# Side-chain replacements in a nanobody against Silvimonas MliC

The target was an MliC family protein from Silvimonas.

Target sequence: MLHLAQKALVTGLLALPALAWATPEQINGRYECANGQAFTVQSNAEMSHVRIRYAYRILDLAQTPVASGAAWGDGEWLWHSKGADSFLEHDGNMIAFECHKVAD

Starting nanobody, numbered sequentially along the chain: QVQLVESGGGLVQAGGSLRLSCAASGFTSGITLMRWYRQAPGKEREWVAAIKTASGKAYYADSVKGRFTISRDNAKNTVYLQMNSLKPEDTAVYYCNVRRRLTSTLSRTYWGQGTQVTVSA

Co-folded model of the target and the binder:
């Protein structure tokens, strides 16, 4: 996984990874889901770990293998992202879905 | 940029029906999701229903499943909420909400001003 700062992504259409976010700046932010759930995501530089603030919880999740897209989990919680769409699971139950990063 | 106008609220007796409408105007390209929320006095705003504009797939909060139906008219950029078997606990201001895609990875949501629904016992 390449470590890219926002500045390094300026012409990044040629360099964007097919399976993951290109930089922490692209992944970090507030997410709103179709069922009204919301959370924030902050990634480390390598995008190997994310911190998610959800429902007064802090989730520290590590990247985990998936067939497509990217995912981070701790065995209890899982955040799975593919393109603009993501979802959050707790104990294998999807509790937030169609989650998109929102401006502001 | 996106203006949302709700209509169709009113006073109805328990067991009755109402149909809400929300028309989106302005910069409506890229609207991918249309939703209804409600806020009763003294309570937090809660999600009620959502519909994806492309597929028409609909989602409902448990409290309204089987009684409420969300639908849309993409040509008019309008979302509807058919509310049947209304209960006093459905009394709330109902808000329209839309999600508009800004870039491949970023969206923005927009809110209407709300329409009052009052269900008398």
């Amino acid at each position: 996984m390449l470590h890219l700062a926002q500045k390094a992504l300026v012409t990044g259409l040629l360099a964007l990874p097919a399976l993951a976010w290109a930089t922490p700046e692209q992944i970090n932010g507030r997410y709103e889901c179709a069922n009204g759930q919301a959370f924030t995501v902050q990634s480390n530089a390598e995008m190997s770990h994310v911190r998610i603030r959800y429902a007064y919880r802090i989730l520290d999740l590590a990247q985990t293998p998936v067939a497509s897209g990217a995912a981070w989990g701790d065995g209890e919680w899982l955040w799975h992202s593919k393109g603009a769409d993501s979802f959050l699971e707790h104990d294998g139950n999807m509790i937030a879905f169609e989650c998109h990063k929102v401006a502001d | 940029q996106v203006q949302l106008v709700e209509s169709g609220g009113g006073l109805v007796q328990a067991g009755g029906s109402l149909r809400l409408s929300c028309a989106a105007s302005g910069f409506t390209s890229g609207i991918t999701l249309m939703r209804w929320y409600r806020q009763a006095p003294g309570k937090e705003r809660e999600w009620v229903a959502a519909i994806k504009t492309a597929s028409g797939k609909a989602y409902y909060a448990d409290s309204v499943k089987g009684r409420f139906t969300i639908s849309r008219d993409n040509a008019k950029n309008t979302v509807y909420l058919q509310m049947n078997s209304l209960k006093p606990e459905d009394t709330a201001v109902y808000y329209c909400n839309v999600r508009r895609r800004l870039t491949s990875t970023l969206s923005r949501t927009y809110w209407g001003q709300g329409t009052q629904v009052t269900v008398s016992a």

All structures and binding outcomes below came from computation, and none was measured.

## CDR3 and its neighbouring loops

T109L was predicted to bind better than the starting design. In CDR3, Thr109 had hydrogen-bonded to the target's Glu32, whereas leucine packed against both Glu32 and Val102. The added nonpolar contact apparently outweighed the loss of this bond and two to the target's His100. This variant became the parent.

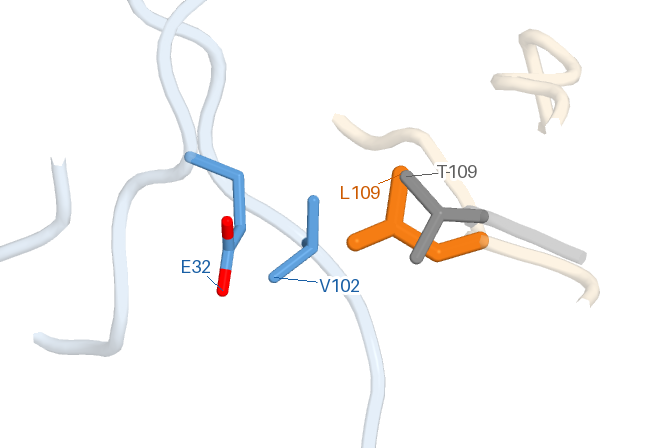
T109L beside the target's Glu32 and Val102, with the old side chain gray, the new one orange and target residues blue. Only one of the repeated predictions is pictured each time, with dashes for its possible hydrogen bonds; a bond that most other predictions lack is treated as absent in the text.

Y59D+S107G seemed to hurt predicted binding severely. Tyr59 in CDR2 had rested on the target's Phe97, and Ser107 in CDR3 had paired its backbone with the target's Lys101 and Ala103. Neither new residue kept a steady contact, and the pose shifted. Losing the ring or loosening the loop with glycine could each have contributed.

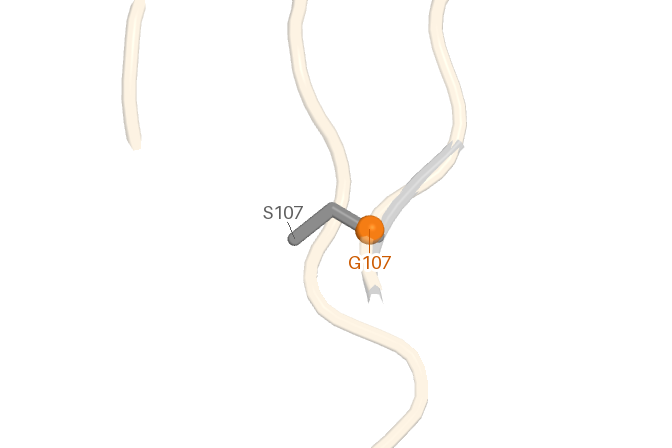
S107G, with the old binder laid onto the new pose and no target residue near enough to draw.

With T32I+T105F, the target was expected to be held more tightly. Ile32 in CDR1 brushed the target's His100, where threonine had made no steady contact. In CDR3, Thr105 had grazed the target's Ala84 and Lys101, while phenylalanine packed on Trp21. The binder's Arg35 also gained a salt bridge to the target's Glu32. The pair was carried forward, its separate contributions unknown.

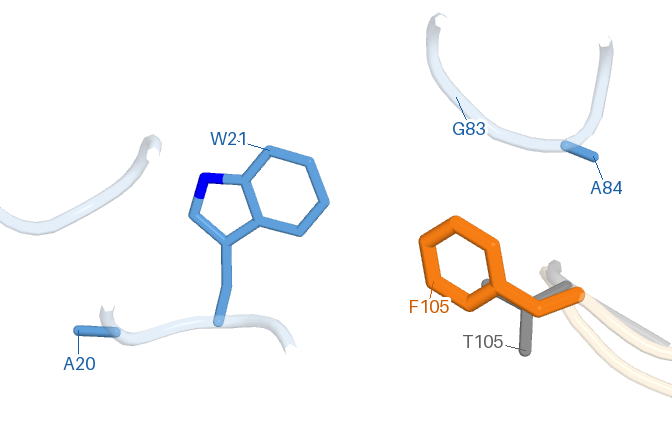
T105F with the target's Ala20, Trp21, Gly83 and Ala84.

R99Y+S107D made a far worse predicted binder, with no reliable placement on the target. Arg99 in CDR3 had formed a salt bridge with the target's Glu32 and hydrogen bonds to His100 and the backbone of Glu32 and Glu98. Removing its charge while adding an acid at the backbone-paired position 107 may have suited this acidic surface poorly.

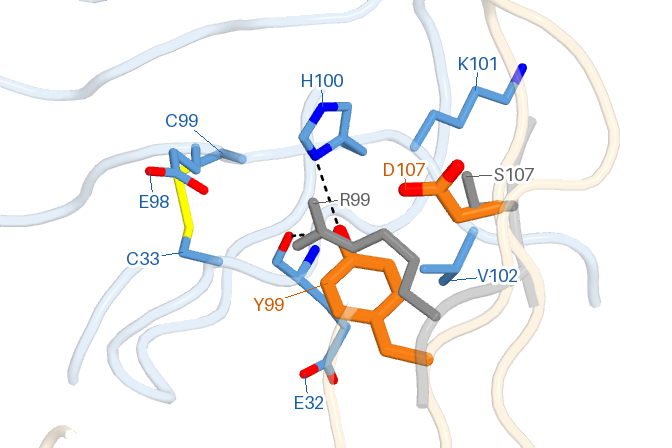
R99Y+S107D near the target's Glu32, Glu98, His100 and Lys101.

Y59I+R99N produced much weaker modelled binding. Ile59 still packed on the target's Phe97 and also reached Ala34 and Asn35, but Asn99 only skimmed the target's Glu32 and His100. The short amide supplied neither arginine's bonds nor its packing, a plausible cause, although it was not tested alone.

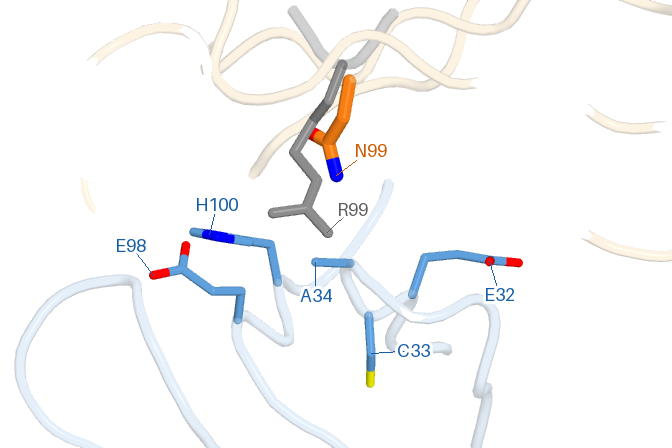
R99N with the target's Glu32, Glu98 and His100.

Judged against the parent, F105H+L109I conferred little change in predicted binding. Ile109 covered the target's Glu32 and Val102 as leucine had. His105 gave up the target's Trp21 for light touches on Gln26, Ala84 and Lys101, suggesting that the Trp21 contact was dispensable. The parent was retained.

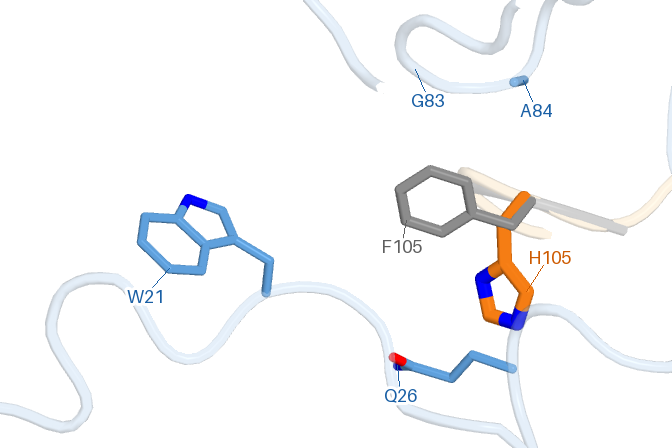
F105H among the target's Trp21, Gln26, Gly83 and Ala84.

## CDR1, CDR2 and the rim of the interface

L33Y was likely far worse than the parent in predicted binding. Leu33 in CDR1 had packed on the target's Ala34, and with tyrosine no dependable complex emerged. The large, rigid ring probably did not fit against this loop.

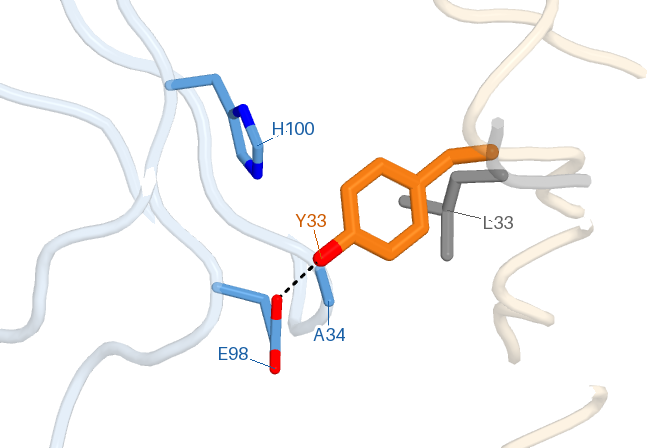
L33Y near the target's Ala34, Glu98 and His100.

S104E seemed not to matter for computed binding. Serine and glutamate alike made only glancing contact with the target's Ala84, so this CDR3 position probably left the new charge in solvent.

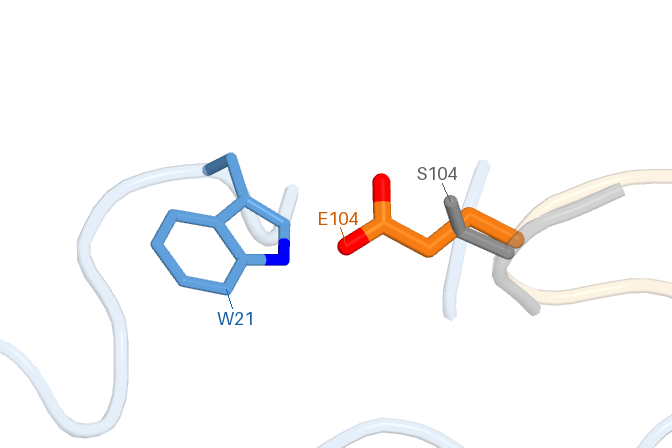
S104E with the target's Trp21.

With Y59F, the target was expected to be held about equally tightly. Phenylalanine stayed against the target's Phe97, implying that the tyrosine hydroxyl added little in this parent.

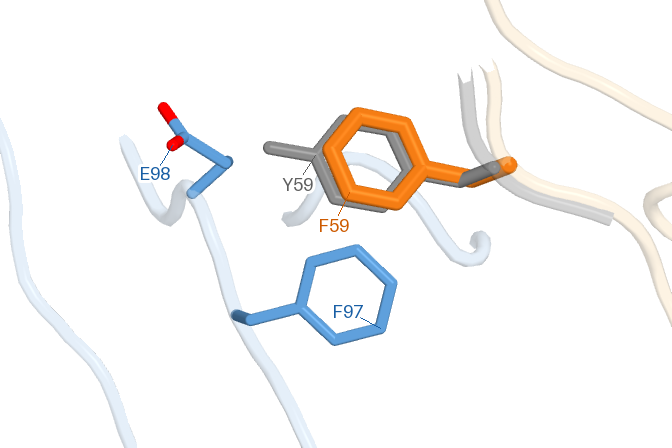
Y59F beside the target's Phe97 and Glu98.

R35I gave a much poorer predicted binder. Arg35 in CDR1 had made a salt bridge with the target's Glu32 and hydrogen bonds to the backbone of Cys33 and Ala34. Isoleucine merely packed on Ala34, and the binder's Tyr37, Arg99 and Phe105 each lost a contact too. Extra packing by the binder's Trp47 and Tyr59 did not compensate, suggesting that Arg35 anchored a polar network.

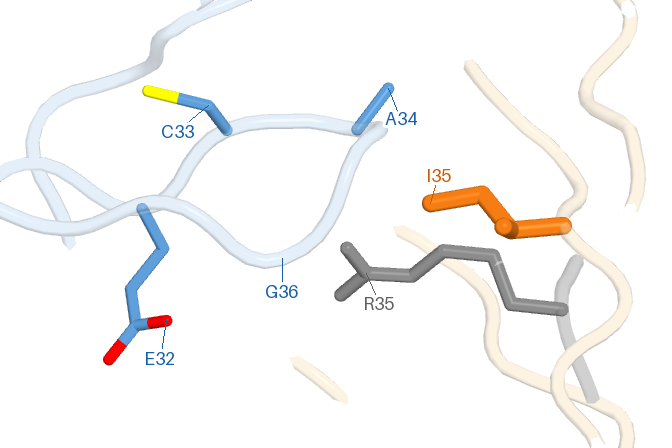
R35I with the target's Glu32, Cys33, Ala34 and Gly36.

Y59F+S104I left modelled binding essentially unaltered. The ring at 59 again lay on the target's Phe97, and Ile104, like serine, scarcely reached the target's Ala84. A hydrophobic side chain evidently found little to bury there.

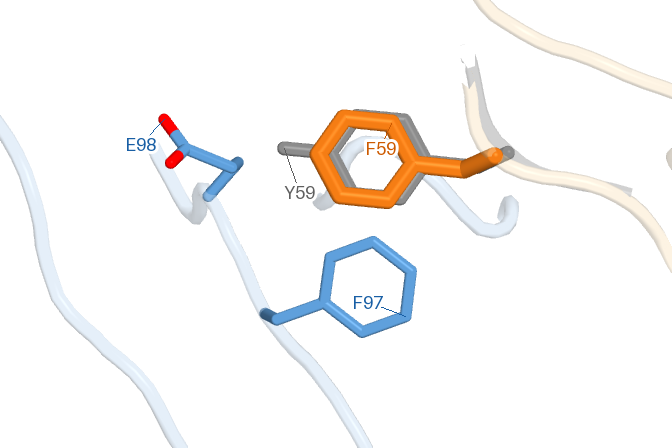
Y59F, from Y59F+S104I, against the target's Phe97 and Glu98.

## The target's stretch from Glu98 to Ala103

Relative to the parent, L106R+S107P sharply diminished predicted binding and left the pose uncertain. Leu106 in CDR3 had packed along the target's Lys101, Val102 and Ala103, beside the backbone pairing of the binder's Ser107. Proline lacks the amide hydrogen used in such pairing, and arginine put a charge where a nonpolar group had been. Either could have been responsible.

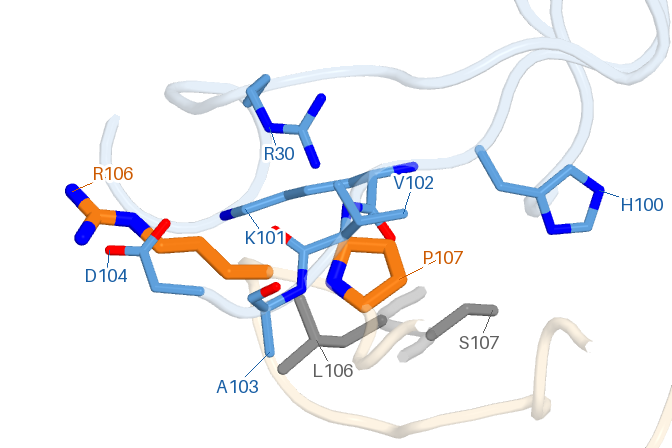
L106R+S107P laid onto the earlier design's pose, near the target's His100, Lys101, Val102 and Ala103.

K52Y likely fell far below the parent in computed binding. Lys52 in CDR2 had packed on the target's Glu98 and formed a salt bridge with it, but the tyrosine variant could not be placed reliably. Bulk or lost charge might have explained this, since the replacement changed both.

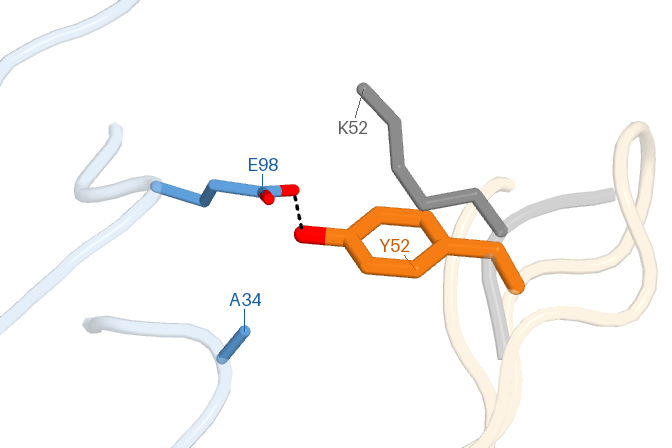
K52Y with the target's Ala34 and Glu98.

I32F+A50L appeared to damage predicted binding badly, yielding no trustworthy pose. Ile32 had lightly touched the target's His100, and Ala50 in CDR2 the target's Ala34. Both replacements added volume, so crowding was plausible: a light contact need not mean spare room.

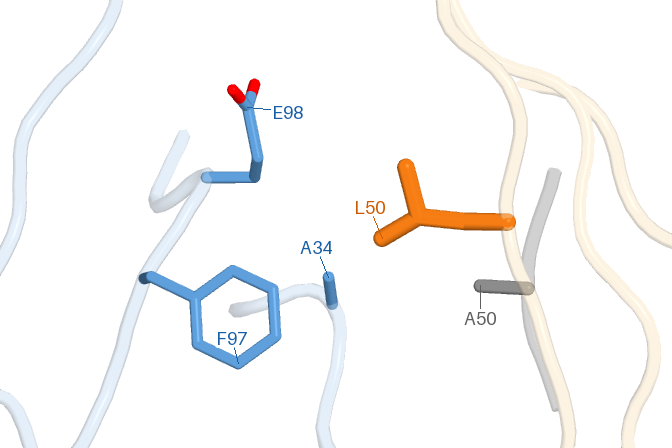
A50L near the target's Ala34, Phe97 and Glu98.

With I32L, the modelled hold on the target stayed about the same. Leucine grazed the target's His100 just as isoleucine had, so the branching of this side chain seemed unimportant.

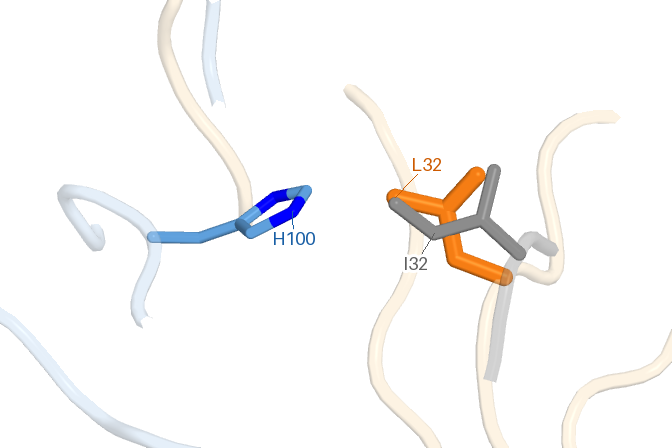
I32L beside the target's His100.

K52E+L109D was predicted to be a far worse binder and had no credible pose. Lys52 had paired with the target's Glu98, and Leu109 had covered the target's Glu32 and Val102. Each replacement put an acid where it would face a glutamate, making repulsion a likely explanation.

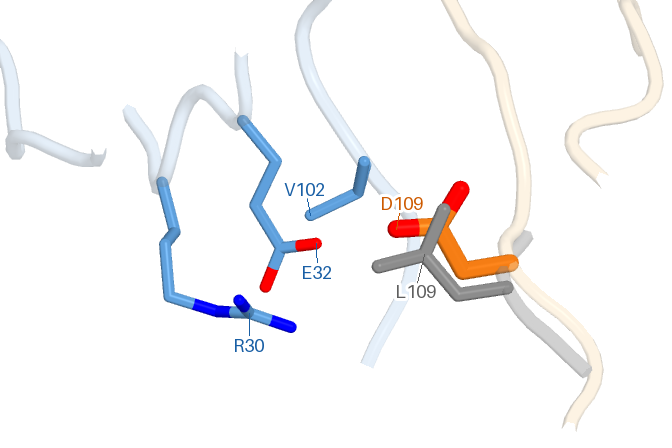
L109D with the target's Arg30, Glu32 and Val102.

## Around the target's Glu32 and His100

K52N+R99I produced tighter predicted binding and became the new parent. Asn52 exchanged lysine's salt bridge for a hydrogen bond to the target's Glu98, while Ile99 replaced arginine's polar bonds with packing on the target's Glu32 and His100. The binder's Ile32 and Leu33 gained packing on the target's His100 and Glu98, respectively. Neither replacement could be credited alone, but a snug fit apparently made both charges unnecessary. That pointed toward bulk as the problem with K52Y.

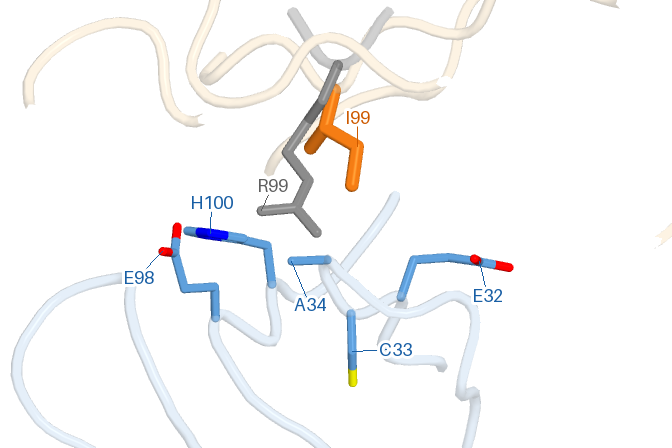
R99I among the target's Glu32, Ala34, Glu98 and His100.

Against this parent, I99R+F105G conferred greatly diminished predicted binding. Arg99 recovered its salt bridge and hydrogen bonds, but glycine made no steady contact where Phe105 had been packing on the target's Gln26. The binder's Leu33 and framework Trp47 also lost some packing. Glycine may have loosened CDR3, though its effect could not be separated from the loss of isoleucine.

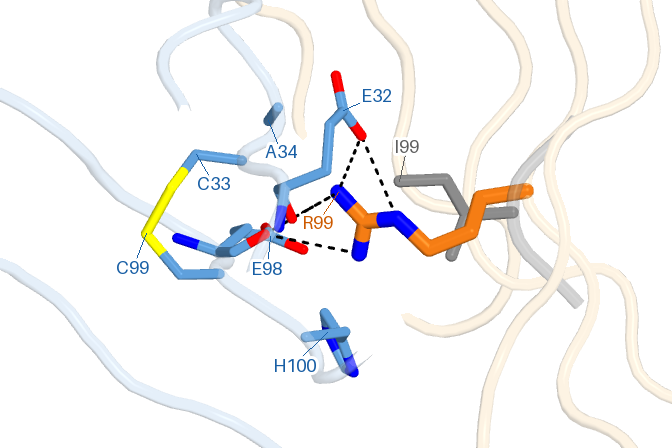
I99R with the target's Glu32, Glu98 and His100.

## The interface as a whole

The best design combined T32I+K52N+R99I+T105F+T109L. It was predicted to bind far better than the starting nanobody, with a confidently modelled interface.

Final sequence: QVQLVESGGGLVQAGGSLRLSCAASGFTSGIILMRWYRQAPGKEREWVAAINTASGKAYYADSVKGRFTISRDNAKNTVYLQMNSLKPEDTAVYYCNVIRRLTSFLSRLYWGQGTQVTVSA

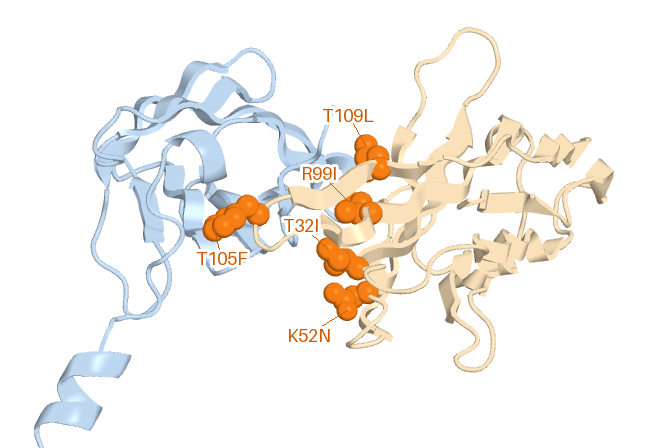
The final complex, with the target pale blue, the binder pale orange and side chains differing from the start as orange spheres.

The predictions favored a polar anchor surrounded by close packing. Arg35 supplied the anchor, binding the target's Glu32 and the backbone of Cys33. The binder's Leu33, Trp47 and small Ala50 fitted around the target's Ala34, and an aromatic ring at binder position 59 covered the target's Phe97. The target's Glu98 accepted lysine or, in the best design, asparagine at binder position 52.

In CDR3, the models preferred to keep Leu106 and the backbone pairing of Ser107 along the target's Lys101 to Ala103. Branched aliphatic residues at binder positions 32, 99 and 109 suited the target's His100, Glu32 and Val102. Position 105 carried a ring in the better designs, while 104 tolerated varied chemistry.

The predictions argued against removing Arg35 or placing tyrosine at 33 or 52. With less certainty, because these replacements came in pairs, they also disfavored added bulk at 32 or 50, acids at 52, 59, 107 or 109, tyrosine or asparagine at 99, arginine at 106, glycine at 105 or 107, and proline at 107.